Variants of a nanobody designed against a DUF4143 domain-containing protein

The target is a DUF4143 domain-containing protein from Hyphomicrobiales.

Target sequence: MSPEDLVRFFHQRRFPLTDEKYLQTRIEEVFTAEGIAFEREVRLSSKDIIDFIVDGDIGIEVKIKGGKRNIYDQVSRYCAHDRIKSVVLLTAVSMGFPPEIDGKSCYVASLGRGWL

Starting nanobody, numbered sequentially along the chain: EVQLLESGGGLVQPGGSLRLSCAASGFTISDYFMSWVRQAPGKGPEWVSGIIVPLDLTYYARSVKGRFTISRDNSKNTLYLQMNSLRAEDTAVYYCARQAPGATVNPGLEYFDYRGQGTLVTVSS

The predicted pose of the binder on its target:
């Protein structure tokens, strides 16, 4: 599964936006039902825990809210880890994003496609 | 109408420096994520650097980090790329590009809705 396939996967579905833990639980259930290989709550270092890793090297971070600076910094830290080859930011925060950080491709998947 | 006009390219020896400019009209650059993209002969486009506003966070492709500096002058509505320690592999047409409004899609080059005609940088001994 490519990062582009994963973005399309998220955009084809509706997810609850009421709280982040519930959203993460719903994502886990959908991944399991679709037979998508993933790990959850993966510790990359003493201070870096990423919400999901798909197919062993696609990181997913879920953000319903938060300061844009902190989100950029968090994704940048994930991109510094060799295990991560790309990052998909699944977010309800309206923000632009650089297409790569530290040689790792970065993707943004919009929560709540009502923007369309 | 939105226009972007790049300038400052030229022929330079390896190890040299150039400063590229991008004059914008029809919009205010301080309202948008602005980037430099380059295309070497016979290759696909490559993102080089971007500046995220209003936070002024700057990002660089690994191949140029530490050598290139993106900046802007809001009073002139102009984006800059200072290129130092130039190498032969930096030879390309350089474009400035604007992020599409409301874009939440993949960070590929369709992510940008406007770019200029470009300015050629040739690094040759």
């Amino acid at each position: 599964m490519s990062p582009e396939d994963l973005v399309r996967f998220f955009h084809q579905r509706r997810f609850p936006l009421t709280d982040e833990k519930y959203l993460q639980t719903r994502i886990e259930e959908v991944f399991t039902a679709e037979g998508i290989a993933f790990e959850r709550e993966v510790r990359l270092s003493s201070k870096d825990i990423i919400d999901f890793i798909v197919d062993g090297d696609i990181g997913i971070e879920v953000k319903i809210k938060g300061g844009k600076r902190n989100i950029y910094d968090q994704v940048s830290r994930y991109c510094a880890h060799d295990r991560i080859k790309s990052v998909v930011l699944l977010t309800a925060v309206s923000m632009g994003f650089p297409p790569e950080i530290d040689g790792k491709s970065c993707y943004v998947a919009s929560l709540g496609r009502g923007w369309l | 109408e939105v226009q972007l006009l790049e300038s400052g390219g030229g022929l330079v020896q390896p190890g040299g420096s150039l400063r590229l400019s991008c004059a914008a009209s029809g919009f205010t650059i301080s309202d948008y994520f602005m980037s430099w993209v380059r295309q070497a002969p016979g290759k696909g486009p490559e993102w080089v650097s971007g500046i995220i506003v209003p936070l002024d966070l700057t990002y660089y492709a690994r191949s140029v980090k530490g050598r290139f500096t993106i900046s802007r002058d809001n009073s002139k509505n102009t984006l800059y790329l200072q290129m130092n320690s130039l190498r032969a592999e930096d030879t390309a047409v350089y474009y400035c590009a604007r992020q599409a409004p409301g874009a939440t899609v993949n960070p590929g080059l369709e992510y940008f809705d406007y770019r200029g005609q470009g300015t050629l940088v040739t690094v040759s001994s």

Nothing here is measured in a laboratory; every structure and every outcome is a computed prediction.

1. Y59N+A103V edits the starting nanobody, the parent sequence until a variant outranks it. Binder Tyr59 in CDR2 rests against target Pro98 and Ile101, while Ala103 in CDR3 has no steady partner. Predicted binding goes down. The variant cannot be placed reliably on the target, and either edit could be responsible.

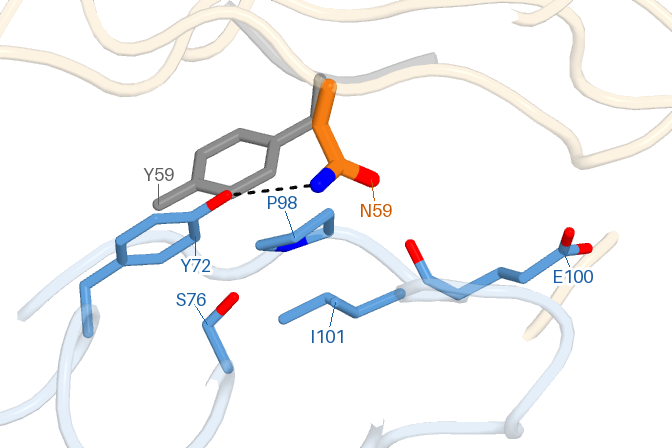
Y59N near target Pro98 and Ile101, with the old side chain gray, the new one orange and target residues blue. The close-ups each come from a single predicted structure, whose polar contacts are dashed; only those that persist from model to model count as bonds in the text.

2. Y111F removes the hydroxyl from binder Tyr111, a CDR3 residue that hydrogen-bonds to the backbone of target Phe97. In the model, the change seems to do nothing, and the parent sequence stays. Phe111 only grazes target Pro99, which suggests that the hydrogen bond contributes little.

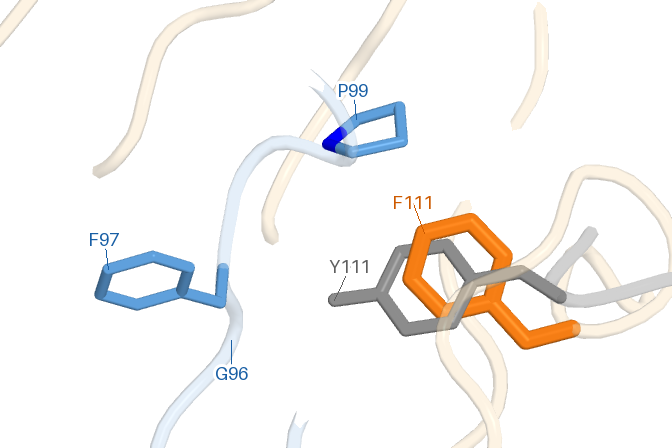
Y111F beside target Gly96, Phe97 and Pro99.

3. L55Q+V105W changes binder Leu55 in CDR2, which lies against Arg69 and Tyr72 of a target helix, and binder Val105 in CDR3, which brushes target Val108. The variant shows no predicted gain or loss and is set aside. Gln55 keeps only target Arg69, while Trp105 meets target Pro99. The edits may each be neutral, or they may cancel.

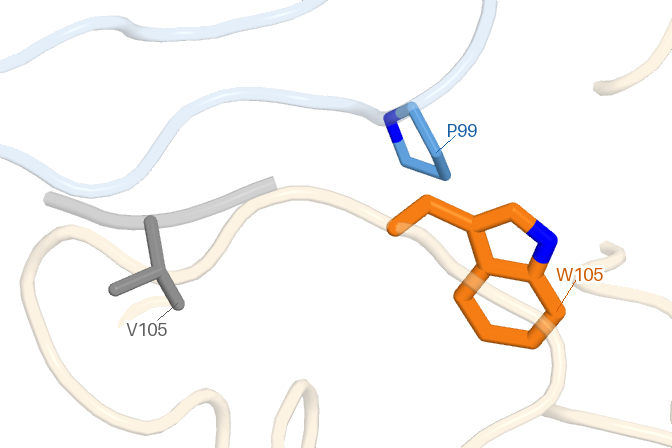
V105W beside target Pro99, with the old binder laid onto the new pose.

4. Y59L+A103F puts leucine in place of the binder ring that touches target Pro98 and Ile101, and enlarges the binder's unengaged Ala103. Predicted binding goes down sharply. No dependable arrangement of the complex emerges. Leucine may cover the patch poorly, but the bulk of Phe103 could also matter.

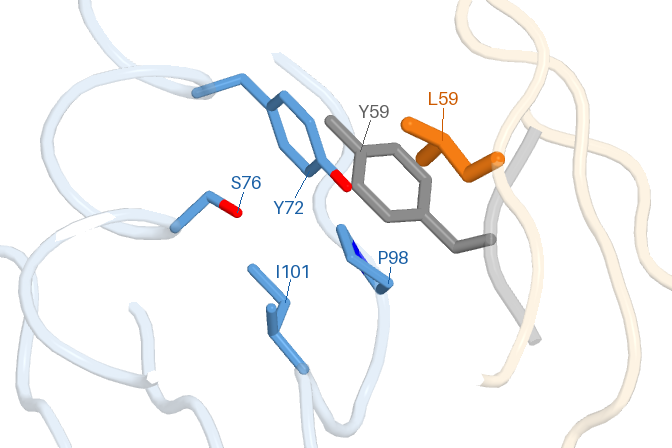
Y59L among target Tyr72, Ser76, Pro98 and Ile101.

5. L57H+P107A alters binder Leu57 in CDR2, which contacts target Arg69 and Tyr72, and binder Pro107 in CDR3, which contacts target Pro99 and Tyr107. The change seems to hurt predicted binding. The new contacts are uncertain; a more polar group against the helix or a less rigid CDR3 could each be the cause.

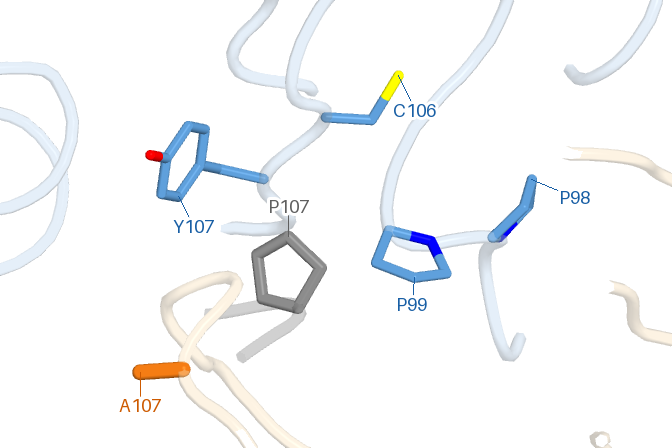
P107A near target Pro99 and Tyr107, with the variant laid onto the parent's pose.

6. I52M replaces binder Ile52, a CDR2 residue that leans on target Tyr72. The variant is predicted to bind worse and is dropped. Its position on the target is unresolved. Since methionine is also hydrophobic, the likely difficulty is its longer, more flexible shape.

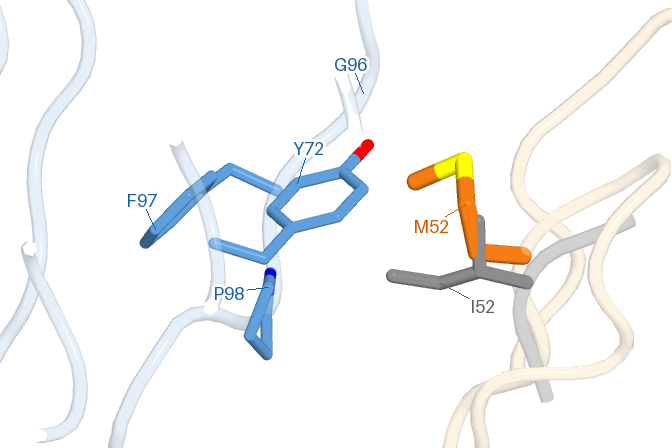
I52M beside target Tyr72, Phe97 and Pro98.

7. I52L+A103I exchanges the same neighbor of target Tyr72 for leucine and puts isoleucine at binder Ala103, which lacks a regular contact. Predicted binding goes down, and the model settles on no clear complex. Together with I52M, this hints that position 52 prefers branching close to the backbone, although A103I may share the blame.

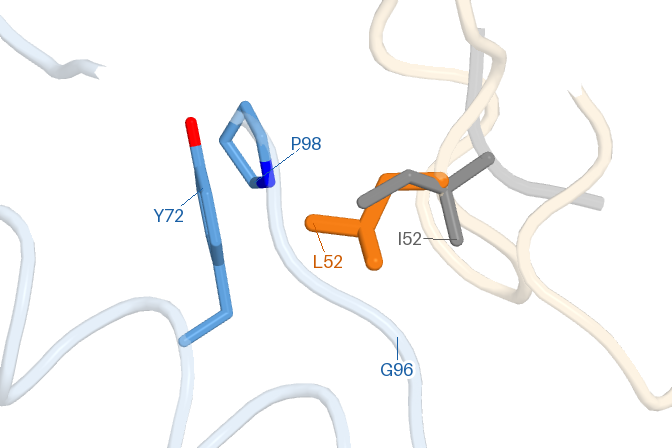
I52L beside target Tyr72, Gly96 and Pro98.

8. Y59M changes only binder Tyr59, the partner of target Pro98 and Ile101. The change seems to hurt modelled binding. There are no trustworthy new contacts to inspect, but aromatic rings often stack well on proline, and a flexible hydrophobic chain is probably a poor substitute.

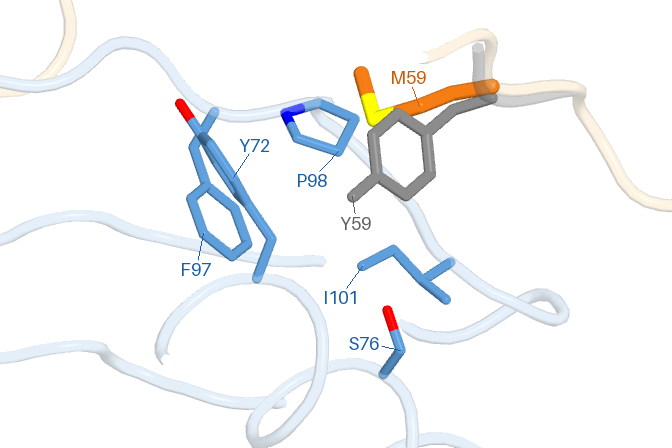
Y59M near target Pro98 and Ile101, with the variant superposed on the parent's pose.

9. Y59L+V105F takes the binder's ring away from target Pro98 and Ile101 and adds one at binder Val105, which lightly touches target Val108. The variant is dropped, with far worse predicted binding and no reliable placement. Both variants containing Y59L fare very poorly, which implicates that edit without isolating it.

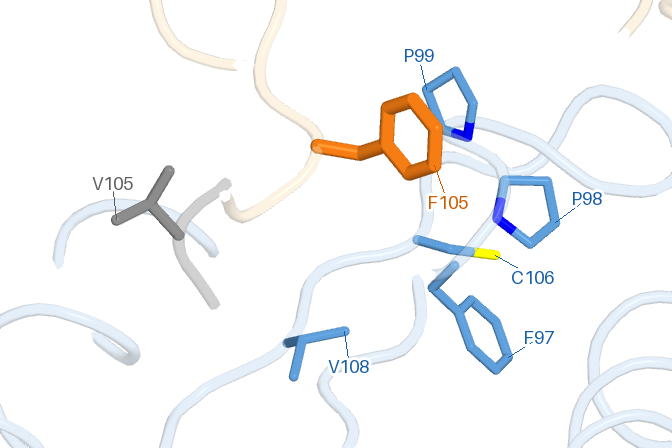
V105F near target Phe97, Pro99 and Val108, with the variant laid onto the parent's pose.

10. Y59H offers target Pro98 and Ile101 a different aromatic ring in place of binder Tyr59. Predicted binding falls steeply, and the geometry of the complex becomes uncertain. Aromatic character alone appears insufficient, perhaps because histidine is too small and polar for this patch.

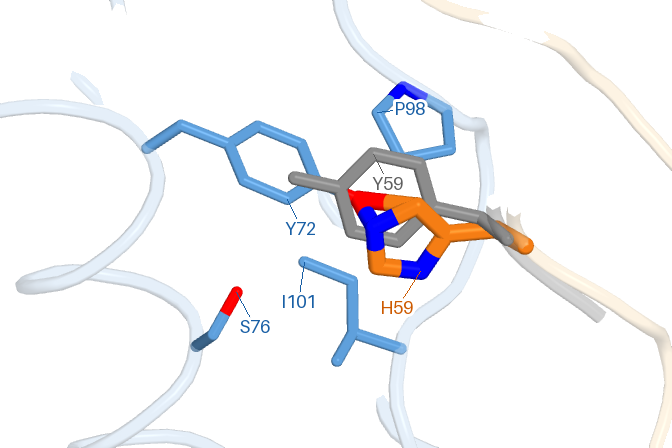
Y59H among target Tyr72, Ser76, Pro98 and Ile101.

11. F33L+Y59R replaces two binder rings: Phe33 in CDR1, against target Phe97 and Pro98, and Tyr59, against target Pro98 and Ile101. The change seems to hurt predicted binding greatly, leaving no credible bound arrangement. Removing both rings from around Pro98 is a plausible cause, though the cost of each edit is unknown.

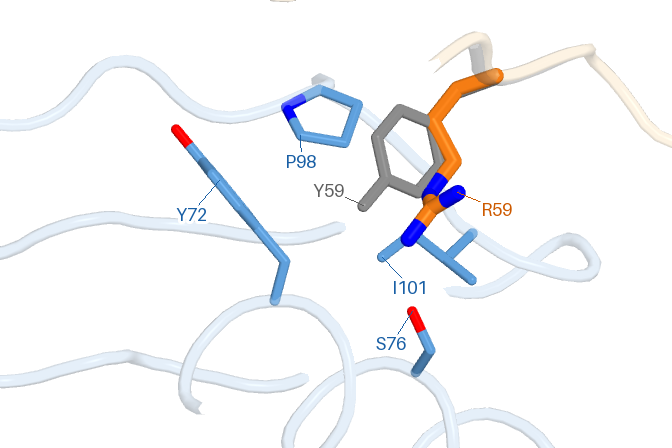
Y59R near target Pro98 and Ile101, with the variant superposed on the parent's pose.

12. N106G removes the side chain of binder Asn106 in CDR3, which rests on Tyr107 in a target strand. The variant is predicted to bind far better and becomes the parent sequence. Gly106 merely skims target Pro99, Cys106 and Tyr107, and binder Tyr111 loses its hydrogen bond to target Phe97. These contacts do not explain the gain. Glycine may relieve crowding or permit a backbone shape that seats CDR3 better.

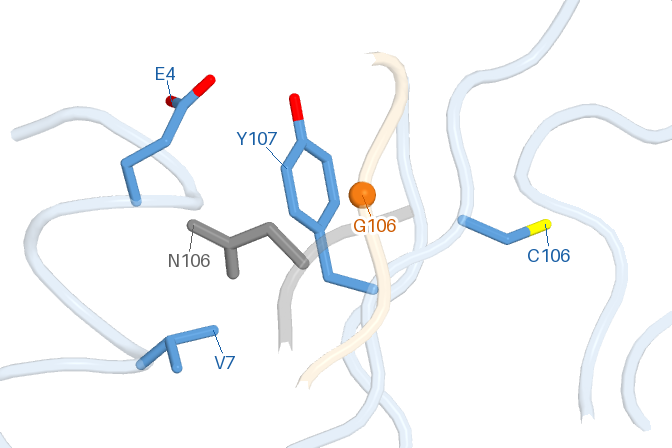
N106G near target Glu4, Val7, Cys106 and Tyr107.

13. Y59D, made with N106G in place, puts an acid where binder Tyr59 meets target Pro98 and Ile101. Predicted binding goes down sharply. Asp59 retains Pro98 but loses Ile101, and the salt bridge from binder Lys65 to target Asp102 disappears. Binder Phe33, Ile52 and Pro54 gain contacts with target Gly96, Pro98 and Lys68, respectively, without making up the loss. A short, charged side chain probably suits this hydrophobic patch badly, particularly with target Glu100 and Asp102 in the same loop.

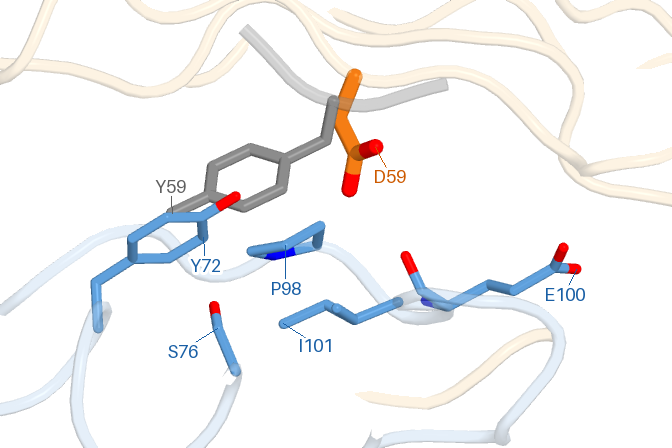
Y59D near target Pro98, Glu100 and Ile101.

14. I52V+P54E shortens binder Ile52, which touches target Tyr72, and adds a charge at binder Pro54, a CDR2 residue with no lasting contact. The change seems to help predicted binding, and both edits join N106G in the parent sequence. Val52 still meets Tyr72, Glu54 forms a salt bridge with target Lys68, and binder Phe33 gains target Gly96. The charge pair is a likely contributor, and valine preserves isoleucine's branching near the backbone, but neither edit is tested alone.

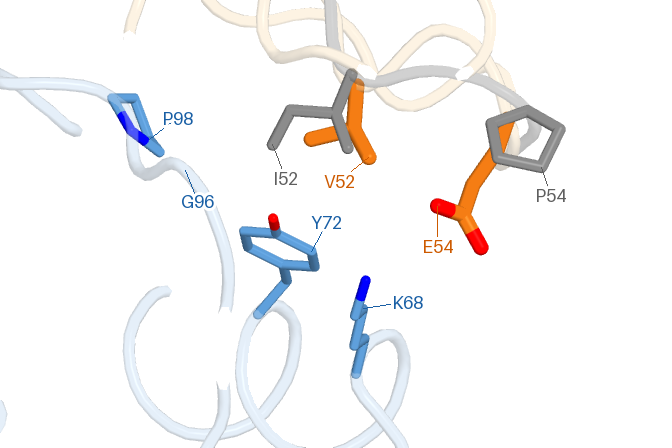
I52V+P54E with target Lys68, Tyr72, Gly96 and Pro98.

15. Y59D+V105L changes binder Tyr59, still against target Pro98 and Ile101, and binder Val105, which now nestles against target Phe97 and Val108. The variant is predicted to bind far worse and is dropped. Its contacts cannot be assigned with confidence. Y59D alone is very costly in variant 13, so it could account for this result whatever V105L does.

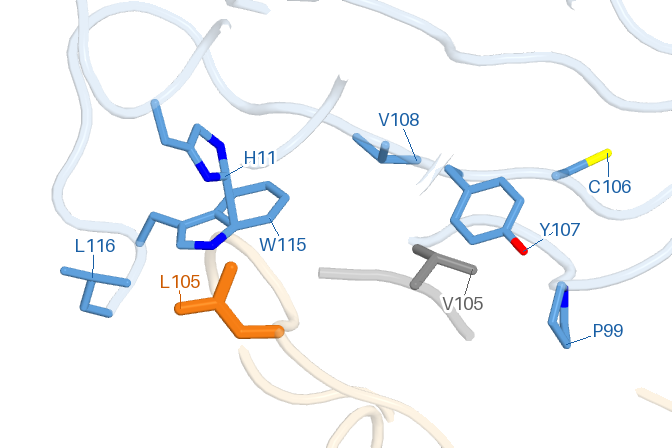
V105L near target Pro99, Tyr107 and Val108, with the variant laid onto the parent's pose.

16. P101E replaces binder Pro101 in CDR3, which grazes target Ser94, Met95 and Gly96. Predicted binding stays put, as does the parent sequence. Glu101 finds no steady partner, and binder Arg62 loses its hydrogen bond to the backbone of target Asp102. Neither that bond nor the proline appears essential.

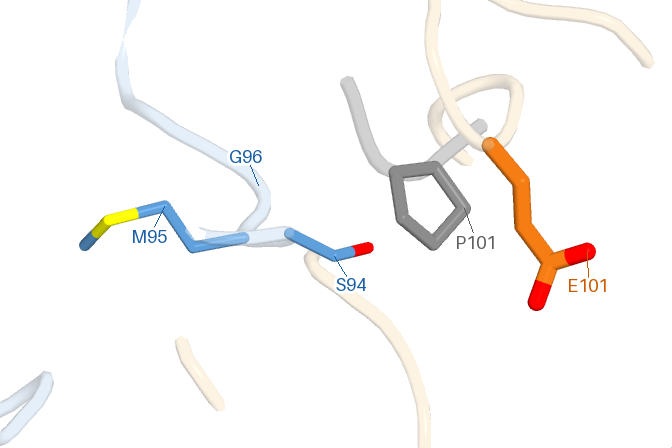
P101E beside target Ser94, Met95 and Gly96.

17. G102N adds a side chain to binder Gly102 in CDR3, whose backbone hydrogen-bonds to target Ser110 and to the backbone of target Met95. The change seems to do nothing to predicted binding and is not kept. Asn102 retains only a light touch on Ser110. The contacts do not explain why losing those bonds is tolerated.

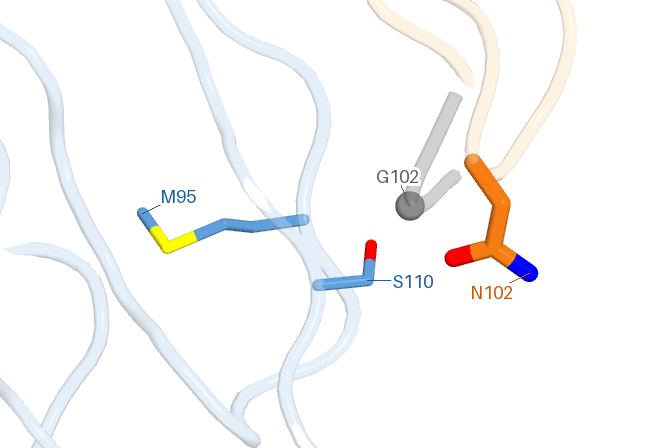
G102N beside target Met95 and Ser110.

The best design overall is variant 14, which carries I52V+P54E+N106G. It is predicted to bind far better than the starting nanobody, and its interface is modelled with confidence.

Final sequence: EVQLLESGGGLVQPGGSLRLSCAASGFTISDYFMSWVRQAPGKGPEWVSGIVVELDLTYYARSVKGRFTISRDNSKNTLYLQMNSLRAEDTAVYYCARQAPGATVGPGLEYFDYRGQGTLVTVSS

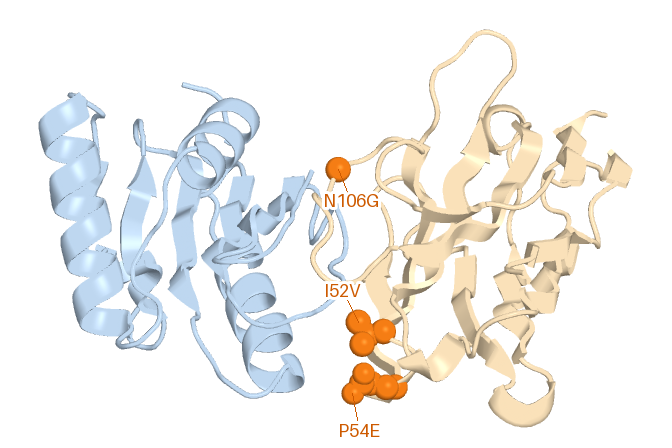
The whole final complex, with the target pale blue, the binder pale orange and the side chains changed by I52V+P54E+N106G as orange spheres.

The predictions favor a binder that surrounds the target loop from Gly96 to Ile101 with large aromatic side chains: Phe33, framework Trp47 and Tyr59. The evidence is strongest for Tyr59, where methionine, histidine and aspartate each lower predicted binding on their own. Binder Phe33 is edited only in a pair, and Trp47 never. Also untested are the binder's basic framework residues Arg62 and Lys65, which engage target Glu100 and Asp102, and its Gln99, which hydrogen-bonds to the backbone of target Phe97.

Against the target helix, the favored binder has a compact, beta-branched residue at 52 for target Tyr72 together with a glutamate at 54 for target Lys68. Its Leu55 and Leu57 cover target Arg69 and Tyr72. In CDR3, the predictions strongly favor glycine over asparagine at 106, with binder Val105 lying against target Phe97 and Val108. Binder positions 101, 102 and 111 each tolerate the one substitution tried, despite lost hydrogen bonds.

The predictions argue against replacing binder Tyr59 or placing methionine at 52. Less certainly, because the evidence comes from paired edits, they discourage leucine at 52, larger side chains at 103, and changes to binder Phe33, Leu57 and Pro107.